Scientist: This site, on a thioester dehydrase family protein from Terasakiella, mixes oily side chains, charged groups and exposed loop backbone. How can a small helical binder cover the oily parts while satisfying the polar ones?

The target is: MWKESKQEPDILAERHQGTLIELDLCPQSDLFQFQGHFPEQPILPGVGQLDWAVRFATDRFSLTQTIAEISQLKFRDLMLPEVQITLKLDLQKEKNRVVFSYTSGEKTFSSGIIKLSDQ

The starting 88-residue minibinder is: GLTARQYFEALNEAVDSLADKVDPKLLAELVFGAAKIIIIRAKEDLTEERIKEVKEIIELFKEKLKKLGADNEILELMDKEAEKILNN

A model of the two together, with the target as the first chain:
Amino acid sequence: MWKESKQEPDILAERHQGTLIELDLCPQSDLFQFQGHFPEQPILPGVGQLDWAVRFATDRFSLTQTIAEISQLKFRDLMLPEVQITLKLDLQKEKNRVVFSYTSGEKTFSSGIIKLSDQ
Amino acid sequence: GLTARQYFEALNEAVDSLADKVDPKLLAELVFGAAKIIIIRAKEDLTEERIKEVKEIIELFKEKLKKLGADNEILELMDKEAEKILNN
């Protein structure tokens, strides 16, 4: 049942500039992350935002390291379905980390640092 | 991938960051949603160790929900959903 639900947001556009990747996403309303039991207005949990950031970073940068730490994690606003957002992923190879943020215009939903294990 | 403990630490930061911006019922929804994500991700590489870790984290999430005002019906629902996800 749950494995038939969509688990990833729609990707509307993708931009690459060196080790910086930007993904324009739409968290569609039929994602399993929006299937809740309490409010009528579903919200994407911050853990889900982090989950997507890690998965997209791992896939797009072909990361083989494990995640040593998540630091400077901040959740500033609620992410609602059907709103276009931009996930920015900045692979900083010299510091062995990926910095991420989710924004829409001037609004920031979340940000953090994915520190990778040493190779 | 993230460990269940790392997901739980992220949940704590999310709840702390949003506690004064949303009502307790909405915070409980965020906790419940986080638990679902953790369980689903644990199923991608199920081991005896991962199952034990997930069960421990579910108890922590239930305690968090209790502090947010969740009654026993909500806590029992979380147990039911966790069993359903882990067994399927």
């Amino acid at each position: 049942m749950w494995k038939e639900s969509k688990q990833e947001p729609d990707i509307l556009a993708e931009r690459h500039q060196g080790t910086l990747i930007e993904l324009d996403l739409c968290p569609q309303s039929d994602l399993f992350q929006f299937q809740g039991h309490f409010p009528e207005q579903p919200i994407l949990p911050g853990v889900g935002q982090l989950d997507w950031a890690v998965r997209f970073a791992t896939d797009r940068f072909s990361l083989t390291q494990t995640i040593a730490e998540i630091s400077q994690l901040k959740f500033r606003d609620l992410m609602l379905p059907e709103v276009q957002i931009t996930l920015k992923l900045d692979l900083q190879k010299e510091k062995n980390r990926v910095v991420f943020s989710y924004t829409s215009g001037e609004k920031t939903f979340s940000s953090g640092i994915i520190k990778l294990s040493d190779q | 991938g993230l460990t269940a403990r790392q997901y739980f630490e992220a949940l704590n930061e999310a709840v702390d960051s949003l506690a004064d911006k949303v009502d307790p019922k909405l915070l409980a929804e965020l906790v419940f949603g986080a638990a679902k994500i953790i369980i689903i991700r644990a199923k991608e590489d199920l081991t005896e160790e991962r199952i034990k870790e997930v069960k421990e984290i579910i108890e922590l999430f239930k305690e968090k929900l209790k502090k947010l005002g969740a009654d026993n019906e909500i806590l029992e629902l979380m147990d039911k959903e966790a069993e359903k996800i882990l067994n399927n």

Colleague: Its first two helices provide most of the contact. The structures here are models, and every effect on binding is predicted by scoring their interfaces, not measured.

Scientist: What happens with methionine in place of the binder's Arg41 and asparagine in place of Leu77?

Colleague: The variant scores far below the start, with no reliable placement. Arg41, on helix 2, forms a salt bridge with target Asp51 and a hydrogen bond to target Gln7, which methionine cannot replace. Leu77 only grazes the target, though its mutation could also matter.

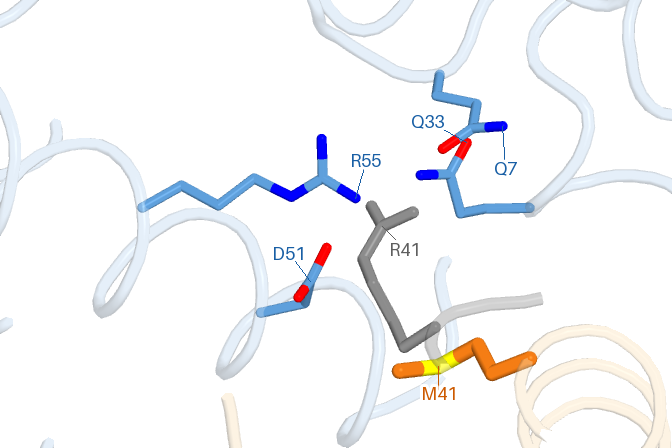
Methionine in place of Arg41 near target Gln7, Asp51 and Arg55, with the old side chain gray, the new orange and the target blue. In every panel, a dashed line is a polar contact in that particular model; the discussion ignores those that don't recur across predictions.

Scientist: And leucine in place of both Ile37 and Ile40, with valine in place of Ile85?

Colleague: It scores level with the start, which we keep. Leu37 retains target Phe32, Val47 and Asp51, Leu40 trades target Trp2 for Gln7, and Val85 loses Trp2. Similar hydrophobic shapes seem tolerated.

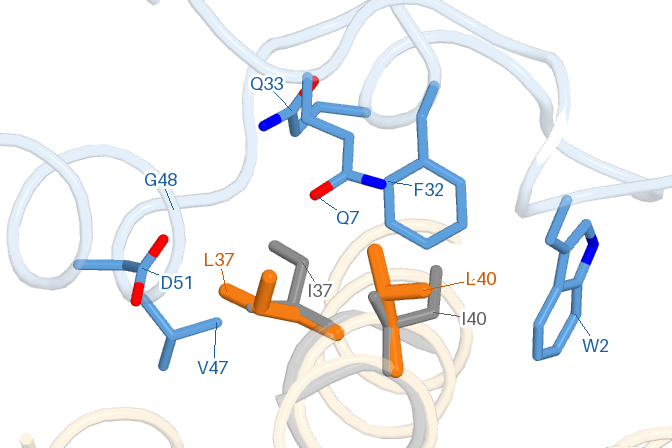
Leucines in place of Ile37 and Ile40, near target Trp2, Phe32 and Val47.

Scientist: What about serine in place of Glu13, threonine in place of Ile40 and lysine in place of Arg41?

Colleague: That is far inferior by the score, and its position is uncertain. Lysine keeps the charge but lacks arginine's broad hydrogen-bonding group, while the smaller residues may leave target Phe75 and Phe32 less covered.

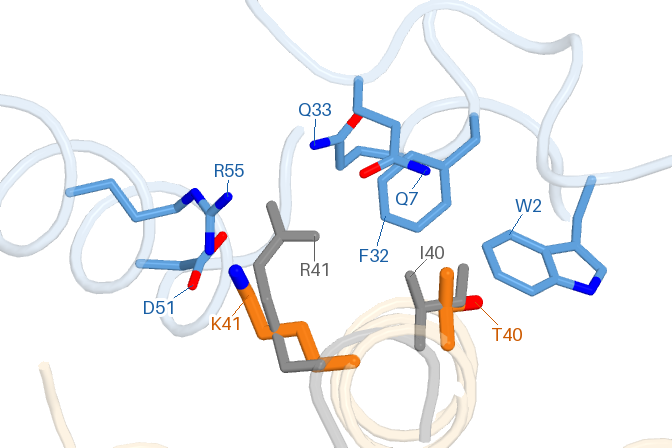
Lysine in place of Arg41 and threonine in place of Ile40, overlaid on the earlier pose near target Phe32 and Asp51.

Scientist: Suppose we put phenylalanine in place of Leu18 and arginine in place of Lys36?

Colleague: This scores above the start and becomes the working design. On helix 1, Leu18 meets only target Leu78, whereas the broader ring lies along the loop from Phe75 to Leu78. Arg36 still bonds to target Gln35's backbone. The ring plausibly helps, but the mutations come together.

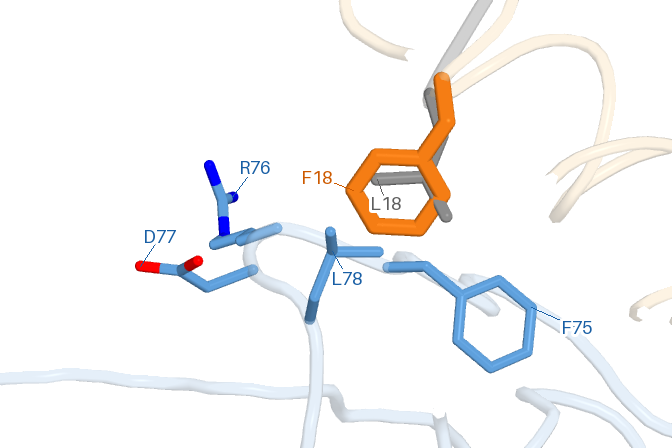
Phenylalanine in place of Leu18, beside target Phe75 through Leu78.

Scientist: Next, tyrosine in place of the binder's Phe32, valine in place of Ile37 and glycine in place of Ile39?

Colleague: It scores below the working design. Tyr32 adds a hydrogen bond to target His37, but binder Glu29 loses its bond to that residue's backbone. Val37 keeps the same partners. Position 39 makes no lasting contact, though glycine may destabilize helix 2.

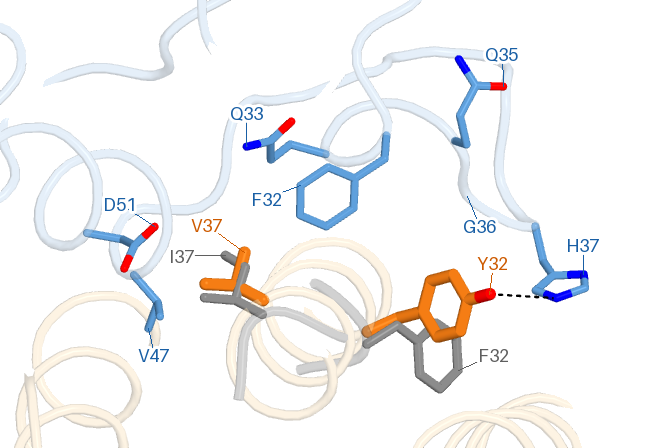
Tyrosine in place of binder Phe32 and valine in place of Ile37, near target His37 and Val47.

Scientist: How about glutamate in place of both Ser17 and Arg36?

Colleague: The variant falls far below, with no dependable binding mode. Ser17 and Arg36 hydrogen-bond to the backbone of target Phe75 and Gln35, respectively. Glutamate cannot donate such bonds, a possible cause.

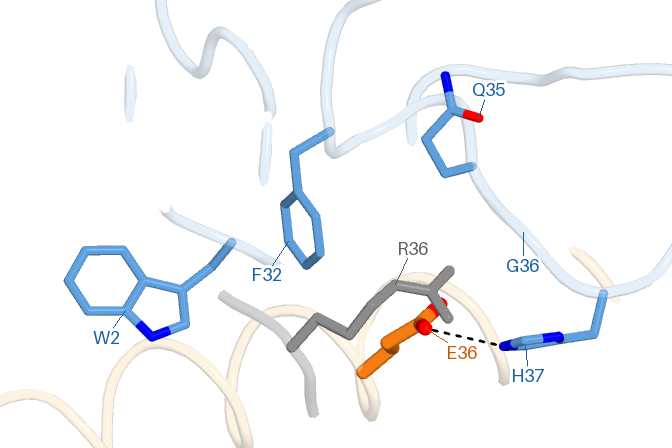
Glutamate in place of Arg36, near target Phe32 and Gln35.

Scientist: And valine in place of Leu11, isoleucine in place of Ala14 and tryptophan in place of Arg41?

Colleague: By the score it is far inferior, and the binder docks differently. Trp41 lands on target Phe38, away from Asp51, and position 14 moves from target Phe75 to Phe32, Val47 and Asp51. Val11 hardly reaches target Val47. Losing the salt bridge may permit this shift.

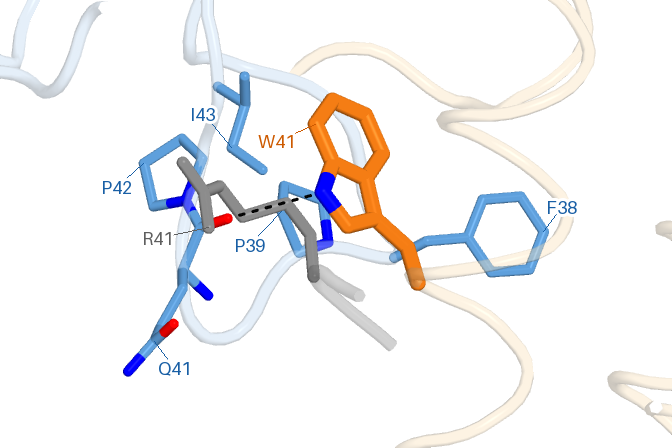
Tryptophan in place of Arg41 near target Phe38, with the old binder overlaid on the new pose.

Scientist: What of valine in place of Leu2, with tyrosine in place of both Gln6 and Glu29?

Colleague: It scores about even, so the working design stays. Val2 lets go of target Leu50, Val54, Ile67 and Ile70, but Tyr6 covers both isoleucines and bonds to target Ala68's backbone, perhaps compensating. Tyr29 keeps touching target Phe38 without glutamate's backbone bonds.

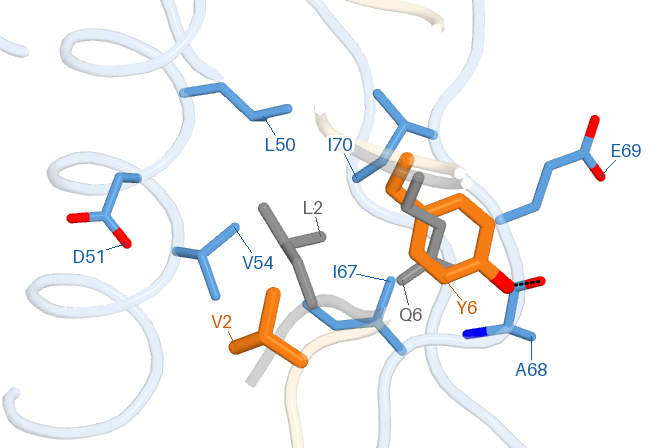
Tyrosine in place of Gln6 and valine in place of Leu2, near target Leu50, Ile67 and Ile70.

Scientist: Then glutamine in place of Tyr7 and methionine in place of Ile37?

Colleague: That scores far below the working design. Binder Gln7 still touches target Val47 but lacks tyrosine's hydrogen bond to Asp51. Met37 adds target Gly48 to its partners, possibly crowding that helix. Either could be responsible.

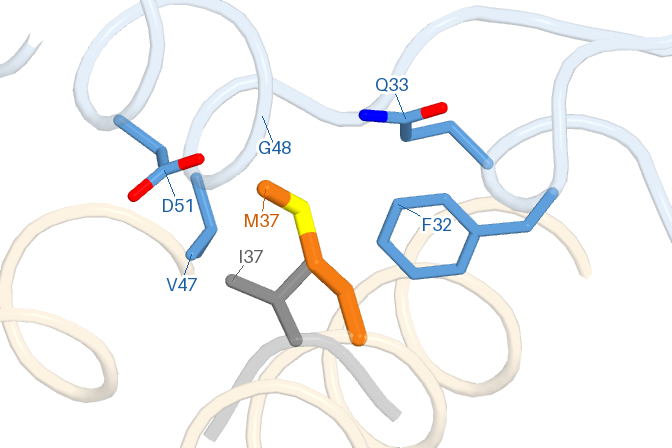
Methionine in place of Ile37, near target Val47, Gly48 and Asp51.

Scientist: What follows from tyrosine in place of Phe18, arginine in place of binder Phe32 and phenylalanine in place of Leu77?

Colleague: The score is essentially unchanged, and we keep none of them. Tyr18 retains target Phe75 and Leu78, Arg32 still rests against target His37, and Phe77 loses target Phe38. Another aromatic ring appears acceptable at 18.

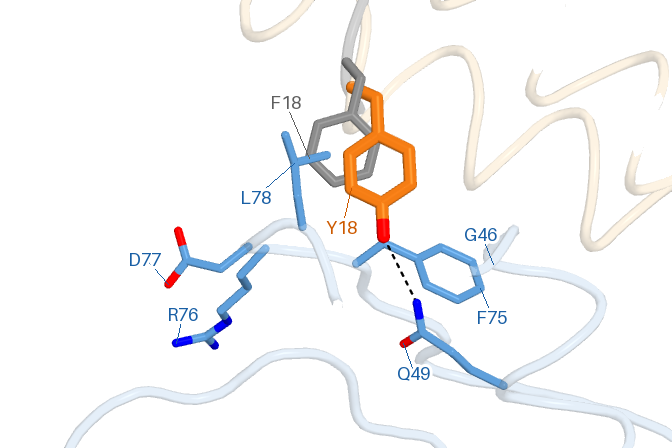
Tyrosine in place of Phe18, near target Phe75 and Leu78.

Scientist: And lysine in place of Phe18, leucine in place of binder Phe32 and isoleucine in place of Arg36?

Colleague: It is much inferior by the score, and no placement is trustworthy. Lysine replaces the ring with a charge near target Arg76, and isoleucine's side chain cannot bond to target Gln35's backbone. Both look unfavorable, though neither is isolated.

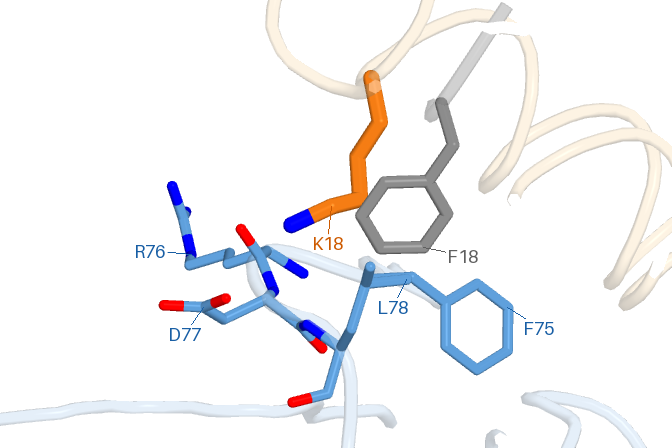
Lysine in place of Phe18, overlaid on the earlier pose beside target Phe75 through Leu78.

Scientist: Toward the binder's end, what about phenylalanine in place of Leu77, arginine in place of Glu81 and threonine in place of Asn88?

Colleague: The variant scores below. Phe77 keeps target Phe38, position 81 trades its hydrogen bond with target His37 for one to Gly36's backbone, and position 88 remains peripheral. Some contacts fade elsewhere, but no clear cause emerges.

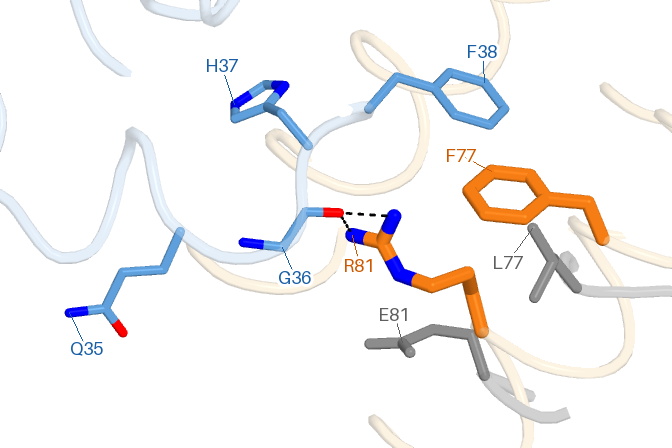
Arginine in place of Glu81 and phenylalanine in place of Leu77, near target Gly36 through Phe38.

Scientist: How does asparagine in place of Leu11 fare, with glutamine in place of Ala14 and lysine in place of Glu29?

Colleague: It is superior by the score and becomes the working design. Gln14 keeps target Phe75 and adds a bond to Gly46's backbone. Glu29 bonds to the backbone of target His37 and Phe38; Lys29 instead reaches that of Phe38 and Gln41, and its charge suits carbonyl oxygens. Together these may outweigh Asn11's fainter contact with target Val47.

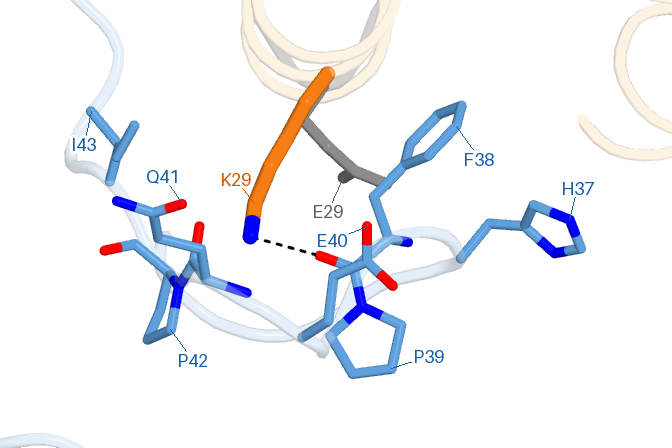
Lysine in place of Glu29, beside target Phe38 through Gln41.

Scientist: Now proline in place of Asp23, isoleucine in place of Leu26 and leucine in place of Ile40?

Colleague: This scores above the working design, so all three carry forward. Ile26 keeps target Ile43, which Lys29 now also touches, and Leu40 again trades target Trp2 for Gln7. Pro23 has no stable contact but may stiffen its loop. Leu40 also appears in an earlier level variant, so credit is uncertain.

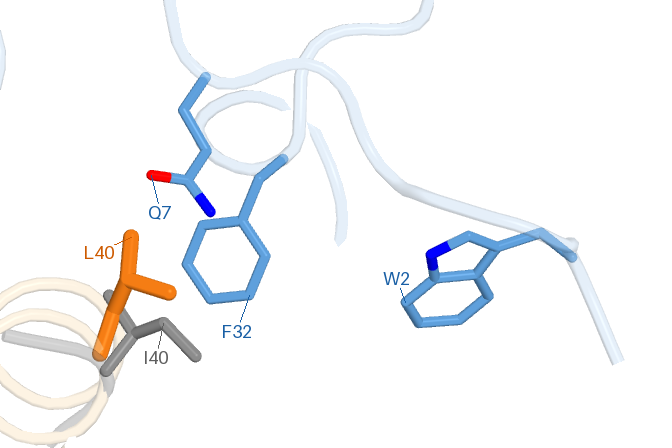
Leucine in place of Ile40, near target Trp2, Gln7 and Phe32.

Scientist: And leucine in place of Ile39, with valine in place of Ile85?

Colleague: The two designs score about alike, so ours stands. Neither position holds on to the target before or after, which fits.

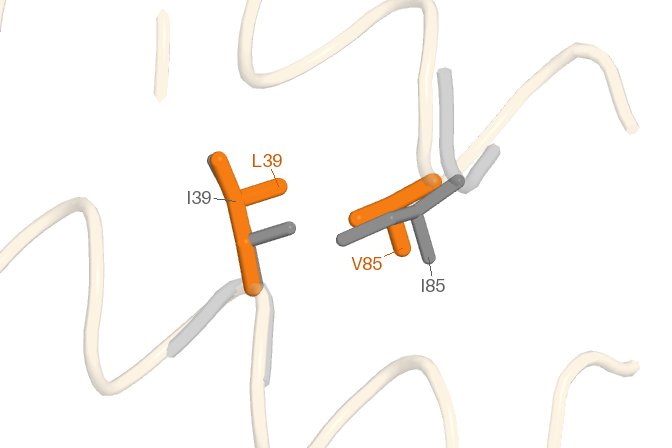
Leucine in place of Ile39 and valine in place of Ile85, with no target residue close enough to show.

Scientist: What about leucine in place of Phe18 and glutamine in place of Arg41?

Colleague: It is inferior by the score. Leu18 only brushes the target loop that the ring covers. Binder Gln41 hydrogen-bonds to target Asp51 and Arg55 but forfeits the salt bridge. Both losses may contribute.

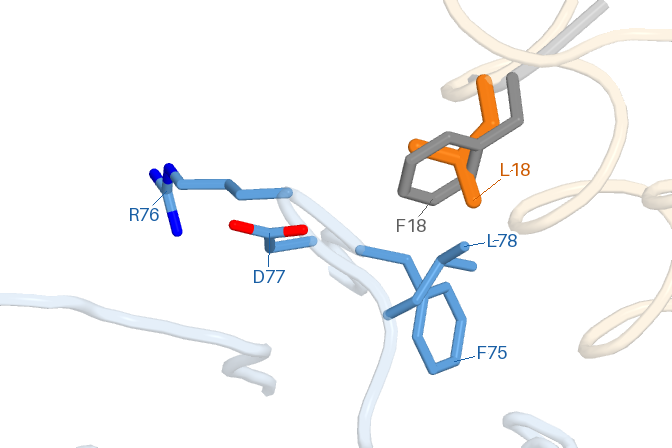
Leucine in place of Phe18, beside target Phe75 through Leu78.

Scientist: And isoleucine in place of Tyr7, proline in place of Glu13 and methionine in place of Arg41?

Colleague: That scores far below. Ile7 and Met41 both give up their polar bonds to target Asp51. Pro13 loses target Leu73 and may distort helix 1.

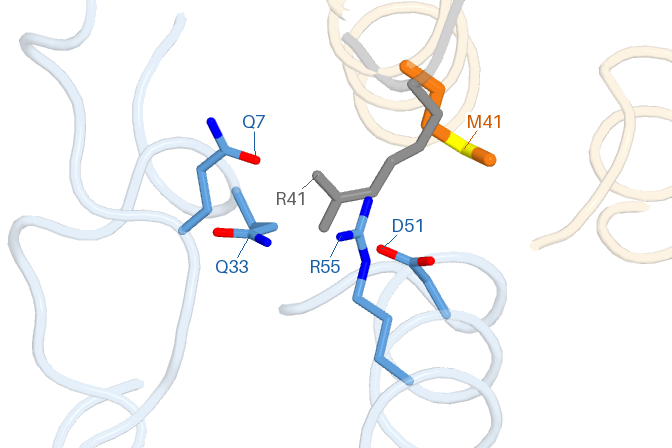
Methionine in place of Arg41, near target Gln7, Asp51 and Arg55.

Scientist: Which design comes out best?

Colleague: The one with Asn11, Gln14, Phe18, Pro23, Ile26, Lys29, Arg36 and Leu40, which scores far above the start and has a confidently predicted interface.

Its sequence is: GLTARQYFEANNEQVDSFADKVPPKILAKLVFGAARIIILRAKEDLTEERIKEVKEIIELFKEKLKKLGADNEILELMDKEAEKILNN

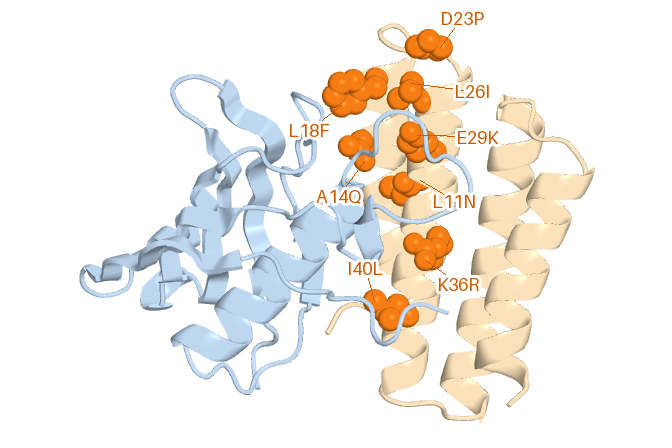
The final complex, with the target pale blue, the binder pale orange and side chains differing from the start as orange spheres.

Scientist: So what does this target want from a binder?

Colleague: The predictions favor binder Tyr7 and Arg41 as partners for target Asp51. Every variant replacing either scores lower, although always alongside other mutations. They also favor an aromatic ring at binder position 18 against target Phe75 through Leu78, and hydrogen-bond donors at binder 14, 29 and 36 for exposed target backbone. Branched hydrophobic side chains at binder 26, 37 and 40 suit target Ile43, Val47 and Phe32, respectively. The models argue against stripping Asp51 of its partners, and more tentatively against lysine at 18, glutamate or isoleucine at 36, and glycine or proline within the contacting helices.